The target was 50S ribosomal protein L35ae from Thermoprotei.

Target sequence: MKSSKLLNLTELLAYRSWSMSGCTMNPVGYGVITSYRVGKARQFNNYLLIKVVSSTYSKVDALIGCKVLVRDGAGNEYRGKIVRIHSRRNNVVVARMRRGIPGQLLGSSLIIFK

Starting minibinder sequence: PPYGGLSPAEVREVRRMTMLVVLVLKAKGEEIEERRVVRMVARDTGASERVTRRILREVLAEFAANQ

A model of the two together, with the target as the first chain:
Amino acid sequence: MKSSKLLNLTELLAYRSWSMSGCTMNPVGYGVITSYRVGKARQFNNYLLIKVVSSTYSKVDALIGCKVLVRDGAGNEYRGKIVRIHSRRNNVVVARMRRGIPGQLLGSSLIIFK
Amino acid sequence: PPYGGLSPAEVREVRRMTMLVVLVLKAKGEEIEERRVVRMVARDTGASERVTRRILREVLAEFAANQ
């Protein structure tokens, strides 16, 4: 249980830096990018399925409209918004991102803000 | 009066960092140990451990109330 704790703290500090850069949003959730979505052609790089792993809310419905942020290893930030629920049973939401997400970010953690 | 002399902006900063730590620990299925979280957040933000602990307890109550 040694190295996993340290890596998560480092990732968290990187998100803290972003949240202090003049944005007053509050973190309310933590998710993992599971895949690109949707069945539609040109939008699928901009739409993500996100498994919500922890949240201040018991229902993912409360997360609709919330902002999302993911960072890559180079420090690039990718921002988007939760626009719909994919599966209430599995706590999966759909986020529309402001720009296309590189495939290397699939499986990455992201932070949900309100 | 504010939390131990912190401005409202400083309180919000401590709260945001506290929320982030709690969300990640919950996602990993790790126990939320108050002392560990307080030390980490206080060190990162510069807030005292006493103020940080108060904020952490408020955050944890928020999680409980929203469940």

All structures and outcomes described here were computed predictions, and none was measured in a laboratory.

In the presence of R16N, M40F and R43E, predicted binding appeared essentially unaffected. In binder helix 1, Asn16 kept the arginine's contact with target Pro27 but lost Thr24 and the hydrogen bond to the Met25 backbone. In helix 2, Phe40 rested against target Leu9 and Leu13, where methionine had only grazed Leu9, and position 43 stayed off the interface. Gains and losses may have cancelled, and the starting design remained the parent sequence.

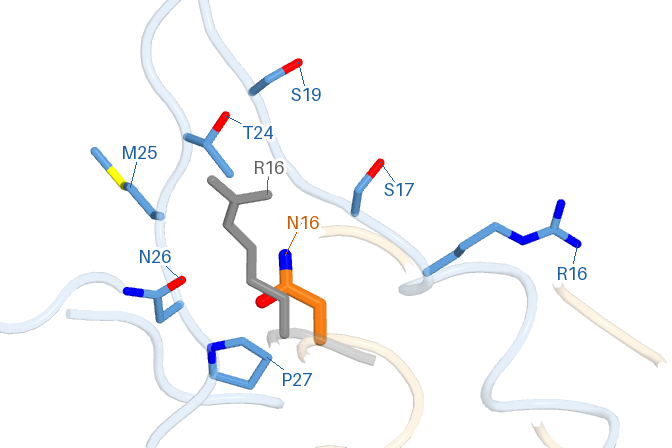
R16N near target Thr24, Met25 and Pro27, with the old side chain in gray, the new one in orange and target residues in blue. In every panel, a dashed line is a polar contact in that particular model; the description keeps to bonds found in a majority of the models.

Variant L20M was about neutral for predicted binding and was not kept. In helix 1, binder Leu20 had lain against target Leu12, Arg16, Pro27 and Ile111. Methionine retained Pro27 and Ile111 and exchanged the others for Tyr15, suggesting that one aliphatic side chain could stand in for another here.

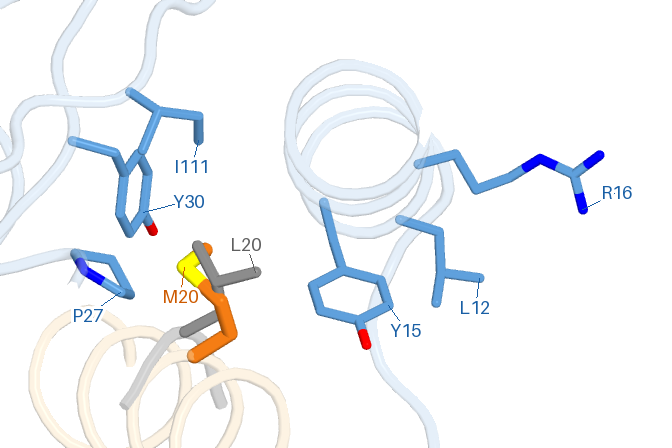
L20M among target Leu12, Tyr15, Pro27 and Ile111.

Here M17W with L23M lowered predicted binding sharply, and both edits were dropped. In the parent sequence, binder Met17 met target Leu13 and Arg16, while binder Leu23 lay along target Pro27, Val28, Gly29 and Ser55. The variant could not be placed reliably on the target, so no new contacts were available to explain the loss.

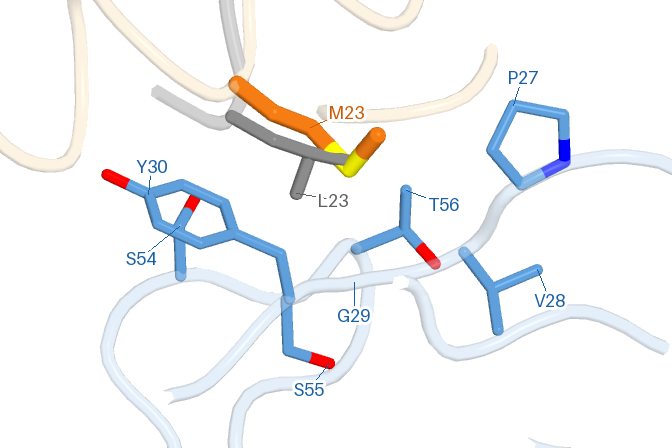
L23M beside target Pro27, Val28, Gly29 and Ser55.

When K26E was made, modelled binding stayed about level. Binder Lys26, late in helix 1, had only brushed target Ser54, and glutamate likewise brushed Ser54 and Ser55. Such marginal contact probably explained why a charge reversal mattered so little. The parent sequence was unchanged.

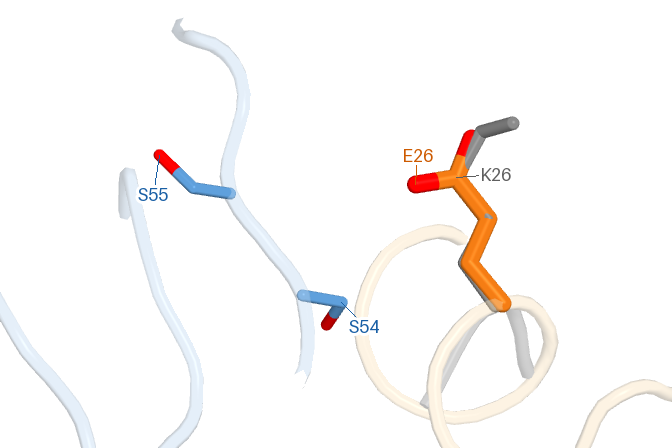
K26E beside target Ser54 and Ser55.

With R16E, V21L and E30L present, predicted binding appeared diminished, and the variant was set aside. Binder Glu16 reproduced the arginine's contacts with target Thr24, Pro27 and the Met25 backbone. Binder position 21 lost a faint contact with target Leu12, and Leu30, in a binder loop, newly reached target Leu6. These small differences did not account for the decline.

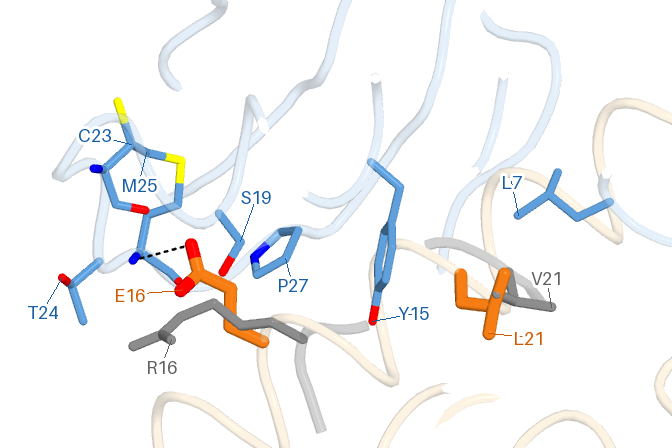
R16E and V21L with target Leu7, Thr24, Met25 and Pro27.

The effect of M19R was favorable for predicted binding, and this variant became the parent sequence. In helix 1, binder Met19 had leaned on target Pro27 and Thr56. Arginine lay along target Asn26 and Pro27 and hydrogen-bonded to the Pro27 backbone, while binder Asn66 picked up target Thr56. A long side chain ending in hydrogen-bond donors probably suited the accessible backbone of this strand.

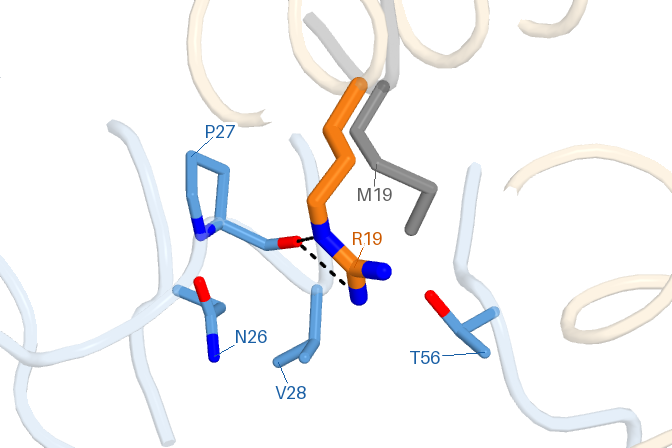
M19R with target Asn26, Pro27, Val28 and Thr56.

Here L20Y reduced modelled binding and was not retained. Binder Leu20 had contacted target Leu12, Pro27 and Ile111. Tyrosine left Leu12, added Leu7, Glu11, Tyr15 and Tyr30, and hydrogen-bonded to the Glu11 backbone. The binder shifted, moving its Met17 from target Leu13 and Arg16 to Tyr15 and costing its Arg19 the packing against target Pro27. In this sequence background, the rearrangement may have outweighed the added contacts.

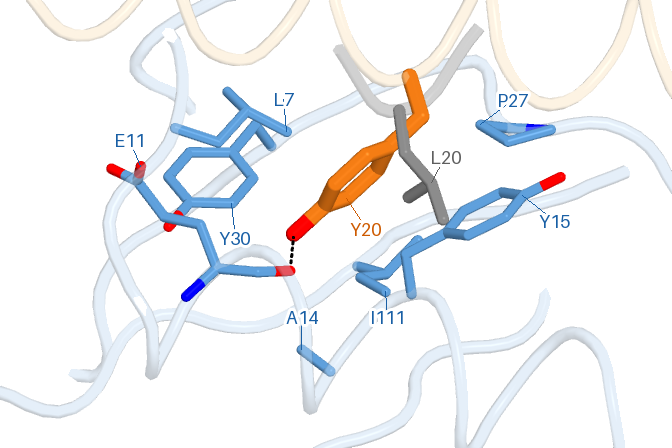
L20Y among target Leu7, Glu11, Tyr15, Tyr30 and Ile111.

When R16W and A27F were introduced, predicted binding fell steeply, and neither was kept. In the parent sequence, binder Arg16 now hydrogen-bonded to the backbone of target Ser19 and Cys23. Tryptophan bonded to Met25 instead and spread over a surface including Tyr15, Trp18 and Phe113. Binder Phe27 kept the alanine's contacts with target Tyr30 and Val53 and added Leu6. Either ring may have been too bulky, but their effects were not separated.

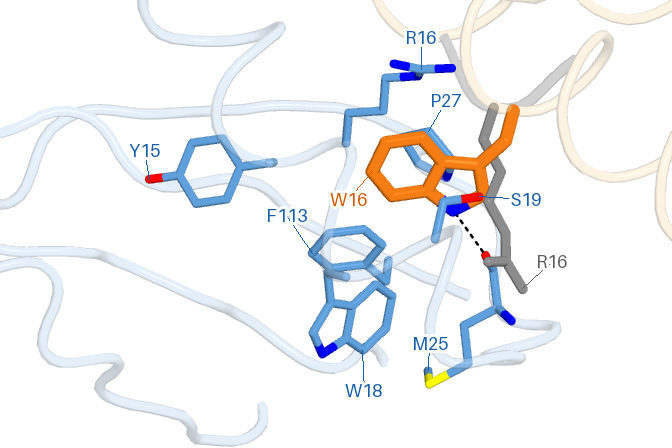
R16W with target Tyr15, Trp18, Ser19, Met25 and Phe113.

In the presence of R16Q and L20Y, predicted binding appeared enhanced, and both edits entered the parent sequence. The binder shifted again, with Tyr20 reaching beyond the leucine's site to target Leu7, Tyr15, Tyr30 and the Glu11 backbone. Binder Gln16 gave up target Ser19 and Met20, sat against Trp18 and Pro27, and hydrogen-bonded to the backbone of Cys23 and Met25. Only R16Q distinguished this variant from the unfavorable L20Y variant, so the shorter, neutral glutamine probably fitted the shifted arrangement better than arginine did.

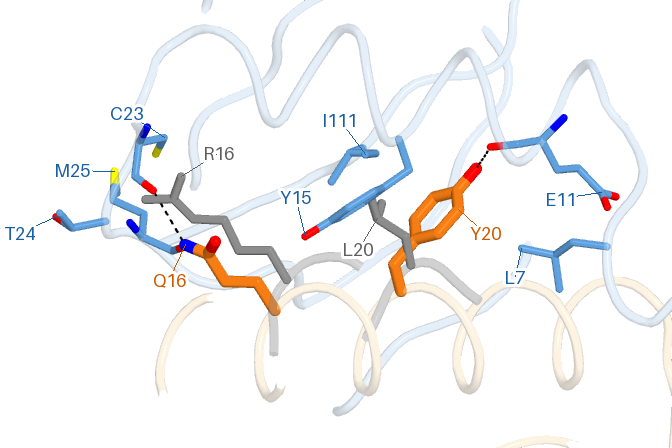
R16Q and L20Y with target Glu11, Tyr15, Cys23 and Met25.

The variant carrying L23M and R36L was strongly unfavorable for predicted binding and was discarded. Binder Leu23 had covered the target strand from Pro27 to Gly29, and Arg36 in helix 2 had met target Leu6. No dependable model of the complex emerged. This repeated result cast suspicion on losing the branched leucine, although L23M was never tried alone.

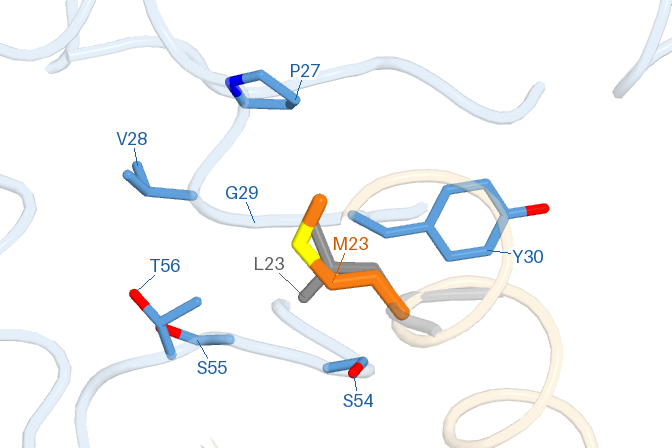
L23M near target Pro27, Gly29, Ser54 and Ser55.

Here V14I, M40F and D44E raised predicted binding, and all three were carried forward. Binder position 14 had no stable target contact before or after. In helix 2, Phe40 kept the methionine's contacts with target Leu6 and Leu7 but released Leu12. Binder Glu44 took up that leucine, preserved the salt bridge to target Arg16 and added a backbone hydrogen bond with it. The longer reach of glutamate may have helped, but no variant isolated it.

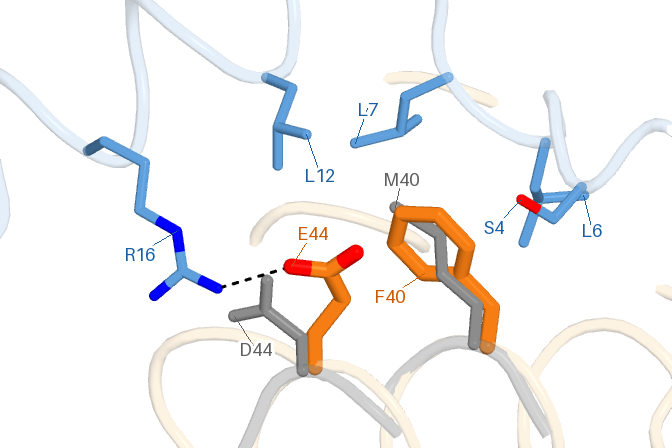
M40F and D44E with target Leu6, Leu7, Leu12 and Arg16.

When the reversion Y20L was made, computed binding went down sharply, so the parent sequence kept Tyr20. Leucine touched only target Pro27 and Ile111, forfeiting Leu7, Tyr15, Tyr30 and the hydrogen bond to Glu11. Binder Gln16 also lost target Trp18, and binder Val21 lost target Leu7. The surrounding interface had apparently come to depend on the tyrosine.

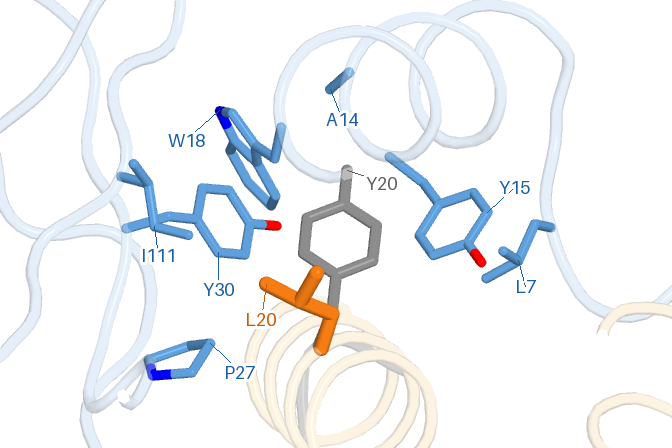
Y20L among target Leu7, Tyr15, Pro27, Tyr30 and Ile111.

With Y20H and F40Y present, predicted binding appeared greatly diminished, and the variant was rejected. Binder His20 still hydrogen-bonded to the target Glu11 backbone but no longer pressed against Leu7 or Glu11. Binder Tyr40 met target Leu6 and Leu7 as phenylalanine had. The smaller ring at position 20 may have underfilled its site, or the new hydroxyl at position 40 may have suited the leucines poorly.

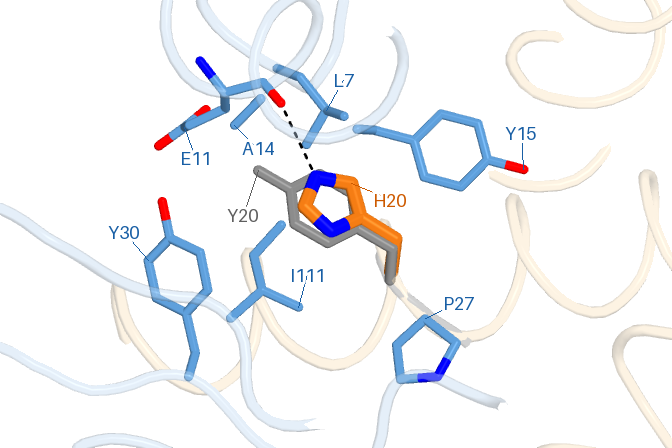
Y20H with target Leu7, Glu11, Tyr15 and Tyr30.

The combined effect of R15Q, Y20F and E62M was unfavorable for modelled binding, and none was adopted. Binder Phe20 kept the tyrosine's packing but, lacking a hydroxyl, lost the hydrogen bond to the target Glu11 backbone. Binder positions 15 and 62 lost only glancing contacts with target Asn26 and Thr56, respectively. The missing hydroxyl was a plausible cause, though not an isolated one.

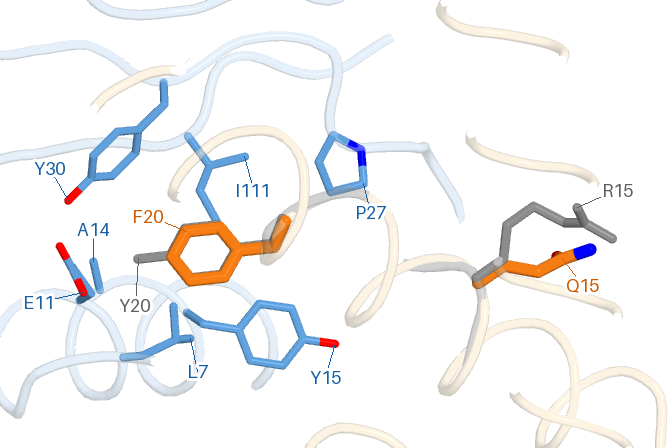
Y20F and R15Q with target Glu11, Tyr15, Pro27 and Tyr30.

Here R12I, Q16Y and M17Q lowered predicted binding greatly, leaving the parent sequence in place. Binder Ile12 hardly reached target Thr24, on which arginine had rested. Binder Tyr16 lay along target Thr24 to Pro27 without the glutamine's bonds to Cys23 and Met25, and binder Gln17 lacked the backbone hydrogen bond with target Tyr15. Binder Arg19 also traded its bonds to target Pro27 and Thr56 for Asn26. Disruption of this polar network probably contributed.

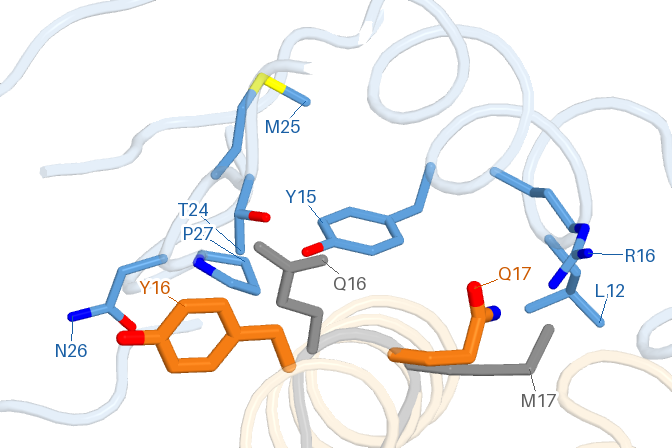
Q16Y and M17Q with target Tyr15, Thr24, Met25, Asn26 and Pro27.

When R12K, R15Y and R36Y were made, predicted binding dropped steeply, and the edits were not kept. Binder Lys12 retained target Thr24, binder Tyr15 lost a faint contact with target Asn26, and binder Tyr36 only skimmed target Leu6, against which arginine had lain. These modest changes did not explain so large a loss.

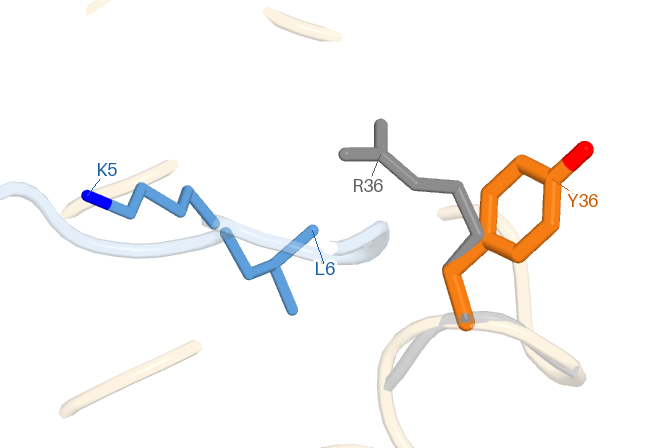
R36Y beside target Lys5 and Leu6.

The best design carried V14I, R16Q, M19R, L20Y, M40F and D44E. Its interface was modelled with confidence, and it was predicted to bind far better than the starting design.

Final sequence: PPYGGLSPAEVREIRQMTRYVVLVLKAKGEEIEERRVVRFVARETGASERVTRRILREVLAEFAANQ

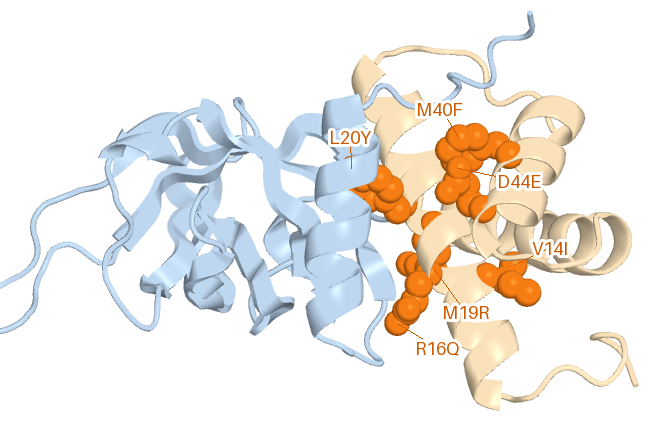
The whole final complex, with the target in pale blue, the binder in pale orange and side chains that differ from the start as orange spheres.

Overall, the predictions favored an interface carried by binder helix 1. Position 20 was best served by tyrosine, with its ring among target Leu7, Tyr15, Tyr30 and Ile111 and a hydrogen bond to the Glu11 backbone. That benefit appeared only alongside glutamine at position 16, a neutral polar side chain bonding to the target backbone at Cys23 and Met25. Position 19 favored a long donor, arginine, beside target Asn26 and Pro27, while binder Leu23 and the small Ala27 covered the target surface from Pro27 to Tyr30 and Val53 to Ser55. In helix 2, the favored combination placed a hydrophobic Phe40 against target Leu6 and Leu7 and an acidic Glu44 against target Arg16.

The predictions argued most directly against returning binder Tyr20 to leucine in the final background. Variants with histidine or phenylalanine at position 20, aromatic residues at 16 or 27, methionine at 23, or replacements of binder Met17 or Arg36 were also disfavored, although each of those edits came with others.